The target was large ribosomal subunit protein eL6A from Saccharomyces cerevisiae: SAQKAPKWYPSEDVAALKKTRKAARPQKLRASLVPGTVLILLAGRFRGKRVVYLKHLEDNTLLISGPFKVNGVPLRRVNARYVIATSTKVSVEGVNVEKFNVEYFAKEKLTKKEKKEANLFPEQQNKEIKAERVEDQKVVDKALIAEIKKTPLLKQYLSASFSLKNGDKPHMLKF

The starting binder was a nanobody, numbered sequentially along its chain: QVQLQESGGGLVQPGGSLRLSCAASGFTISDYATSWVRQAPGEGREWVSDILERGGLRFYADSVKGRFTIARDNVKNTLYLLMDSLKSDDTAVYYCARGGRDGNGRISYPFDHWGQGTQVTVSS

Here is the predicted structure of the unmutated complex.
Amino acid sequence: SAQKAPKWYPSEDVAALKKTRKAARPQKLRASLVPGTVLILLAGRFRGKRVVYLKHLEDNTLLISGPFKVNGVPLRRVNARYVIATSTKVSVEGVNVEKFNVEYFAKEKLTKKEKKEANLFPEQQNKEIKAERVEDQKVVDKALIAEIKKTPLLKQYLSASFSLKNGDKPHMLKF
Amino acid sequence: QVQLQESGGGLVQPGGSLRLSCAASGFTISDYATSWVRQAPGEGREWVSDILERGGLRFYADSVKGRFTIARDNVKNTLYLLMDSLKSDDTAVYYCARGGRDGNGRISYPFDHWGQGTQVTVSS
């Protein structure tokens, strides 16, 4: 795929005000993007939510969770282009994420395709996959929440909901 | 020594405007994500607005979107919150806070330094 190098700009103020979407696209994983980093989502259903980064997947997506019990964001894949890394980190040493690979999420798609094609009622298979996903989410939530509770106010920080505002021009604000 | 000092609070009529300032010392404000957080009497804390390090992307809670503007003056090393169209529900102590960071990238508080807060009261 095409890789665009960022152009050098004369000042940070000018660069910060021209294209917020482009400024939010990572050219590479940022040095601070390690497991446990809190990310802000820039696109999709959960735009504006803060989530915990868990691992990098082989399809170059990022595995994240809110965790679900804290802010409604479940285990899911997100595109690294549409995240901003914050300086906030949560310990994830006790969180087992080996199960959640590209194949794990591919099973969900296959089940939906099989339902459409089979002209049958595969409700028991769907219930088993949903139950597995619910239990997996609970296990990850429990481990993450245990770590989140160790830091005062971190749960409230992760629960905050924001609306993103593009195109702001800070150098033009009167002060 | 890292310090954050809020000012600019006061009593204001509904529909009025107010500008809060947060003077930062001991660090360069543009190197950190910084936030305004408010707390009404007897309630939990509510994140109001963030401005991210360097690039200056700004985030607003739905409750203040369109009425509040966060800004950062890197020359004065100061964070601002411009509040317009104030409502009684905006009555709170407003804190500025710096996002946590250590030199090793280790997990820290989401905010490692807070100001003392400035009272905003919206009342007729």

All structures and binding effects below came from computation rather than measurement.

The first candidate carried G100S/R101S/S108N in CDR3, where Gly100 and Arg101 contacted target Ser87 and Ser108 grazed target Lys89. These replacements were expected to lower affinity sharply. No reliable pose emerged, leaving the cause unresolved.

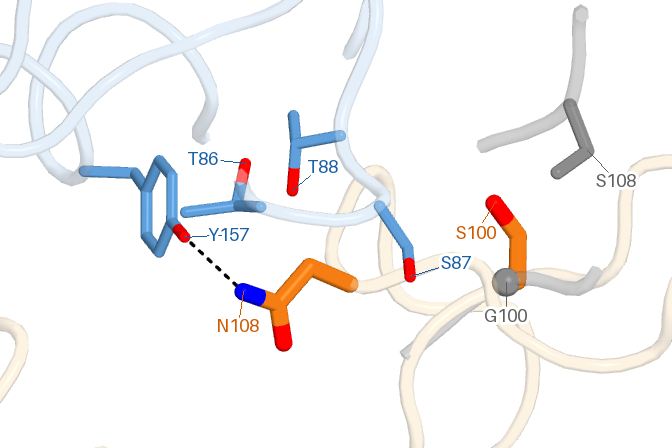
G100S and S108N near target Ser87 and Thr88, with old side chains gray, new ones orange and target residues blue. The close-ups each come from a single predicted structure, whose polar contacts are dashed; a bond that most other predictions lack is treated as absent in the text.

F59I/P110M/F111W altered binder Phe59, which lay against target Ile40, Phe162 and Leu164, and Pro110 and Phe111, which both met target Tyr157. With these replacements, the binder was predicted to hold the target far less firmly. It could not be placed with confidence, perhaps because hydrophobic packing was disturbed.

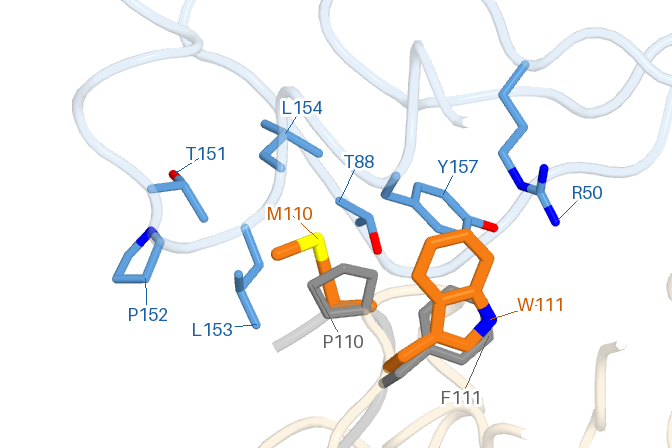
P110M and F111W near target Thr151, Leu154 and Tyr157.

F111Y alone added a hydroxyl to the binder ring touching target Tyr157. Judged against the parent sequence, still the starting design, the modelled hold was probably looser. The pose was uncertain, but a polar group may be poorly tolerated here.

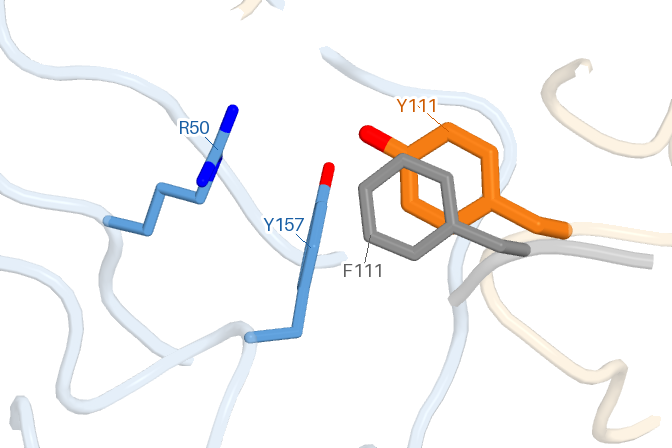
F111Y near target Arg50 and Tyr157.

R58P/Y109F changed Arg58 in CDR2, which skimmed target Leu164, Lys165 and Asp168, and Tyr109 in CDR3, which rested on target Thr151 and Pro152. The pair was a large improvement for predicted binding and entered the parent sequence. In a shifted pose, Phe109 met target Thr88, Thr151, Leu153, Leu154 and Tyr157, while Pro58 only brushed target Phe162. Losing the hydroxyl may have suited this largely nonpolar patch, and proline may have stiffened CDR2, but neither effect was isolated.

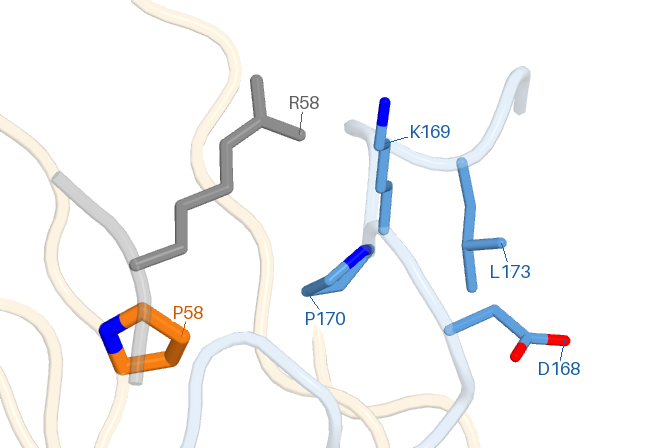
R58P near target Asp168, Lys169 and Leu173.

L57F/F109Y enlarged binder Leu57, which touched target Phe162, and restored the hydroxyl at the patch around target Leu154. The variant was computed to bind less strongly than the parent sequence. Phe57 additionally reached target Leu42 and Ile84, but Tyr109 lacked the contact with target Thr151, and binder Trp47 lost target Leu153 and Tyr157. The lost packing may have outweighed the gains.

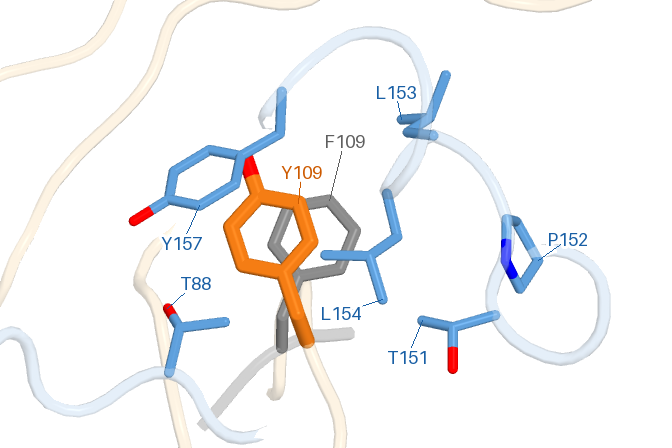
F109Y near target Thr88, Leu154 and Tyr157.

In A33L/L52N/N104D, only binder Leu52 had a steady partner beforehand, target Ile40. Predicted recognition of the target improved, and all three replacements were carried forward. The pose shifted, with Leu33 in CDR1 against target Tyr157 and Asn52 hydrogen-bonded to target Arg50, while Asp104 made no steady contact. Either new interaction could have contributed.

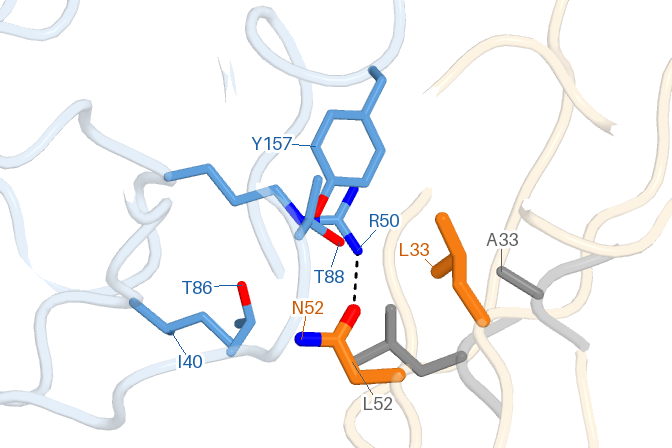
A33L and L52N near target Ile40, Arg50 and Tyr157.

D50V removed the charge of binder Asp50, which formed a salt bridge with target Arg50 and touched target Tyr157. It was expected to lower affinity greatly. No dependable pose remained, suggesting that the charge pair, which valine cannot form, anchored the interface.

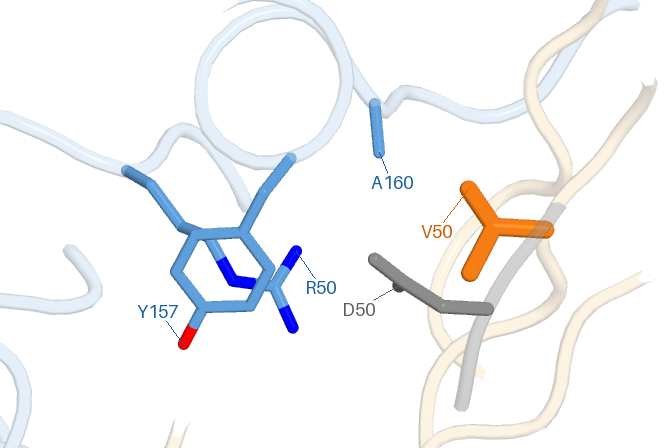
D50V near target Arg50, Tyr157 and Ala160.

F59L/I107L changed binder Phe59, seated against target Ile40, Arg50 and Ala160 through Phe162, and Ile107, whose backbone hydrogen-bonded to target Ser87 and Lys89. With both leucines, the modelled binder held the target much less firmly. Its placement was unresolved. Leucine may have been too small to replace the ring, although I107L could also have mattered.

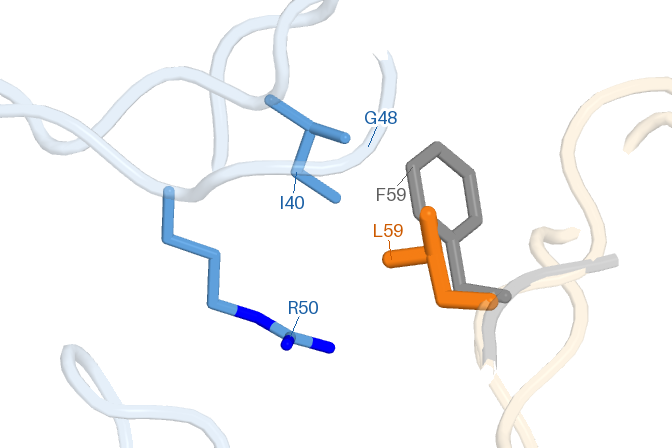
F59L near target Ile40, Gly48 and Arg50.

E53Q/P58N replaced binder Glu53, hydrogen-bonded to target Ser87, and Pro58, in faint contact with target Phe162 and Ser163. The predicted hold was about as firm as that of the parent sequence, which was retained. Gln53 still bonded to target Ser87, and Asn58 bonded to target Ser11 in an altered pose. Losing the Leu33 contact with target Tyr157 and the Asn52 bond to target Arg50 may have offset the gains.

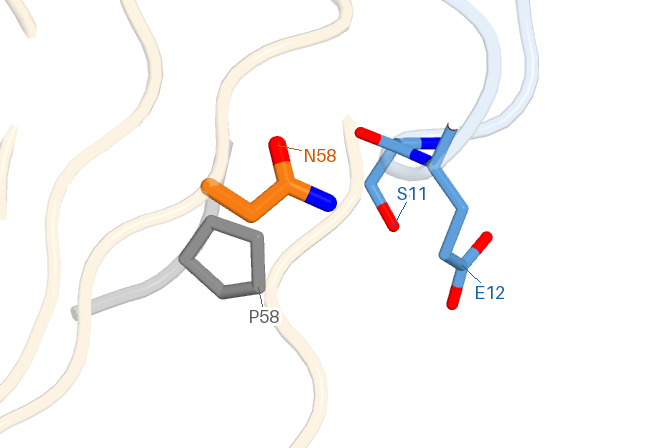
P58N near target Ser11 and Glu12.

L57I/F59K altered two binder residues that both leaned on target Ile40 and Phe162. The pair was a major setback for computed binding. No trustworthy pose was obtained; a charged lysine on this hydrophobic surface was a plausible cause, though it was not tested alone.

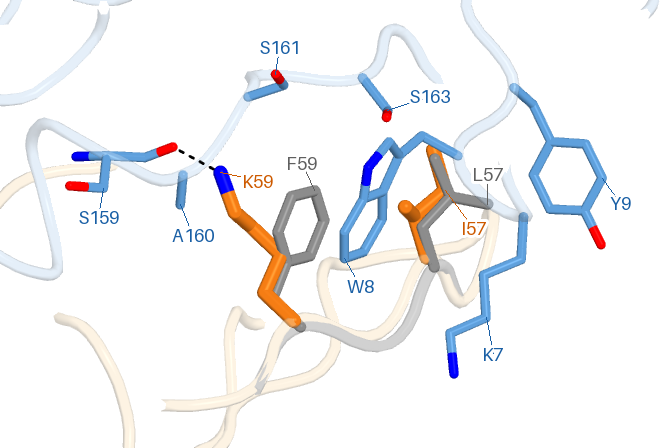
L57I and F59K near target Trp8, Ala160 and Ser161.

L33Y/N52F/E53P changed the binder residues contacting target Tyr157, Arg50 and Ser87, respectively. Predicted recognition was far poorer than in the parent sequence. The complex could not be modelled reliably, so crowding by the two added rings remained only a possibility.

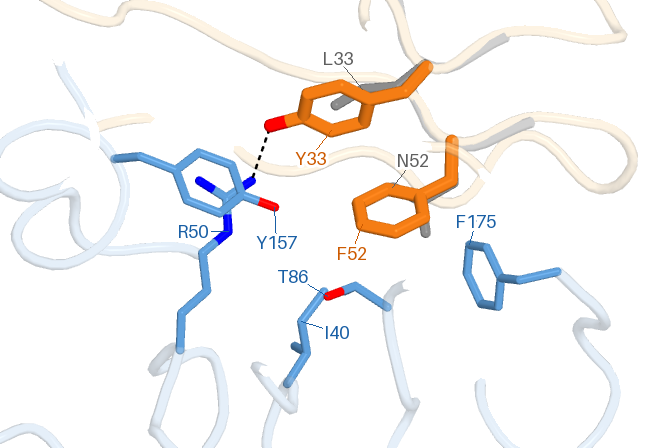
L33Y and N52F near target Ile40, Arg50 and Tyr157.

N52D/E53T/P58L replaced the binder's hydrogen-bonding partners for target Arg50 and Ser87, along with the lightly engaged Pro58. The variant was predicted to bind less strongly than the parent sequence. Leu58 paired its backbone with target Ser163, but Asp52 and Thr53 made no steady contacts. The shifted pose also cost packing on target Ile40 and Tyr157 and brought binder Arg54 near target Lys28, possibly adding repulsion.

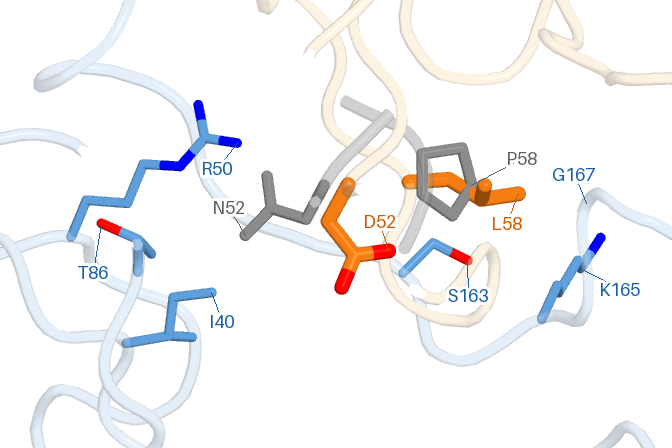
N52D and P58L near target Arg50, Ser163 and Lys165.

F109V shortened the binder side chain lying on target Thr151, Leu154 and Tyr157. It was expected to leave affinity roughly intact and was not adopted. Val109 kept only target Thr151, while binder Ser17 and Arg19 reached target Trp8 as the pose moved. A smaller nonpolar residue apparently sufficed, perhaps helped by those distant contacts.

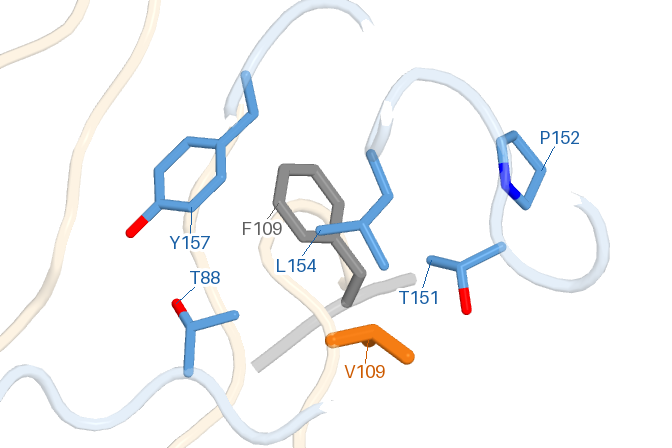
F109V near target Thr151, Leu154 and Tyr157.

E53F/G55Y/F109Y changed binder Glu53, bonded to target Ser87, Gly55, which had no steady partner, and Phe109 on the target's Tyr157 patch. With these replacements, the modelled binder held the target less firmly. Phe53 touched target Ser87, Tyr55 reached target Ile84, and Tyr109 hydrogen-bonded to target Thr151 but left Tyr157. This again fitted a nonpolar preference at binder position 109, without isolating it.

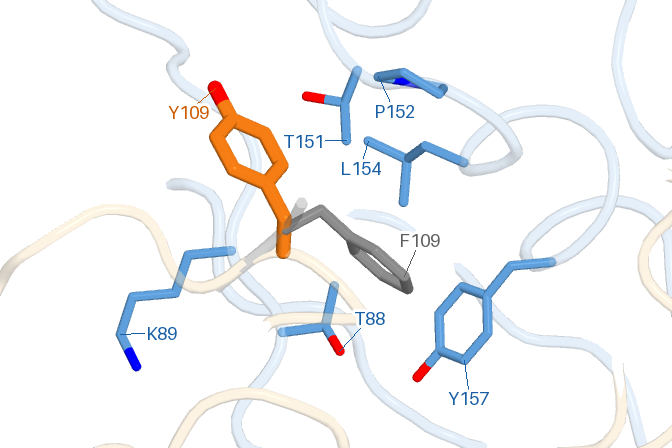
F109Y near target Thr151, Leu154 and Tyr157.

E53P alone removed the binder glutamate that hydrogen-bonded to target Ser87. Judged against the parent sequence, the predicted hold was firmer, and the replacement was kept. Pro53 made no steady contact and Asn52 lost its bond to target Arg50, but binder Arg54 and Leu82 gained target Ile84 and Phe175, respectively. Proline may have favored a better-fitting loop shape. The result also pointed to L33Y or N52F, or their combination with proline, as the liability in L33Y/N52F/E53P.

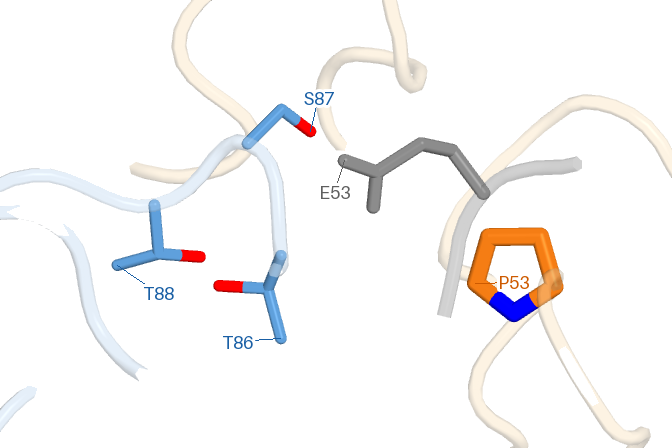
E53P near target Thr86, Ser87 and Thr88.

P58L/G103L/H113Q replaced binder Pro58, which grazed target Ser161 and Phe162, and two CDR3 residues without steady contacts. The set was a slight setback for predicted binding. Leu58 bonded through its backbone to target Ser163 and touched target Leu173, while Leu103 and Gln113 stayed unengaged. Binder Trp47 and Asp50 both lost target Tyr157, which may explain the small cost.

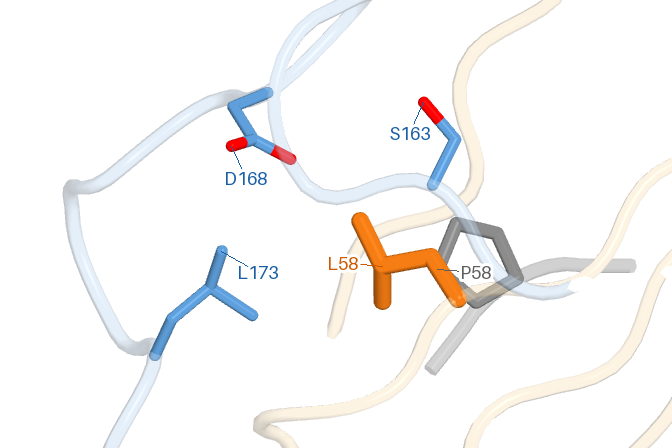
P58L near target Ser163, Asp168 and Leu173.

The highest-ranked design carried A33L/L52N/E53P/R58P/N104D/Y109F and was predicted to bind far more strongly than the start: QVQLQESGGGLVQPGGSLRLSCAASGFTISDYLTSWVRQAPGEGREWVSDINPRGGLPFYADSVKGRFTIARDNVKNTLYLLMDSLKSDDTAVYYCARGGRDGDGRISFPFDHWGQGTQVTVSS

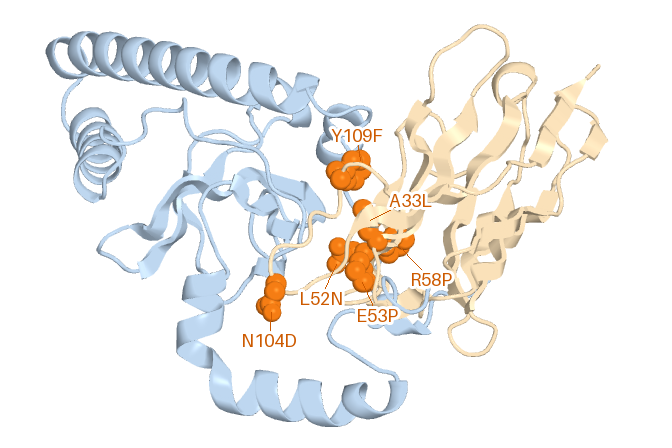
The final complex, with the target pale blue, the binder pale orange and side chains differing from the start as orange spheres.

Overall, the predictions favored a binder that covered two hydrophobic target surfaces and kept an acidic residue, Asp50, paired with target Arg50. Binder Leu33, Val37, Trp47, Phe109 and Phe111 covered the surface around target Leu153 and Tyr157, with position 109 accepting either phenylalanine or valine. Binder Leu57 and the aromatic Phe59 covered target Ile40 and Phe162. Around this core, binder Ser108 hydrogen-bonded to target Ser87 and Thr88, and framework residues Ala71, Tyr80 and Leu82 met target Phe175. Proline was favored at binder position 53 and, less certainly, at 58, presumably for loop shape.

The predictions disfavored replacing binder Asp50 with a nonpolar valine and probably also adding a hydroxyl at position 111. Candidates that replaced Phe59, restored Tyr109 or put rings at both 33 and 52 also ranked lower, although each involved several replacements. New peripheral contacts generally brought no predicted benefit when packing on target Tyr157 was given up.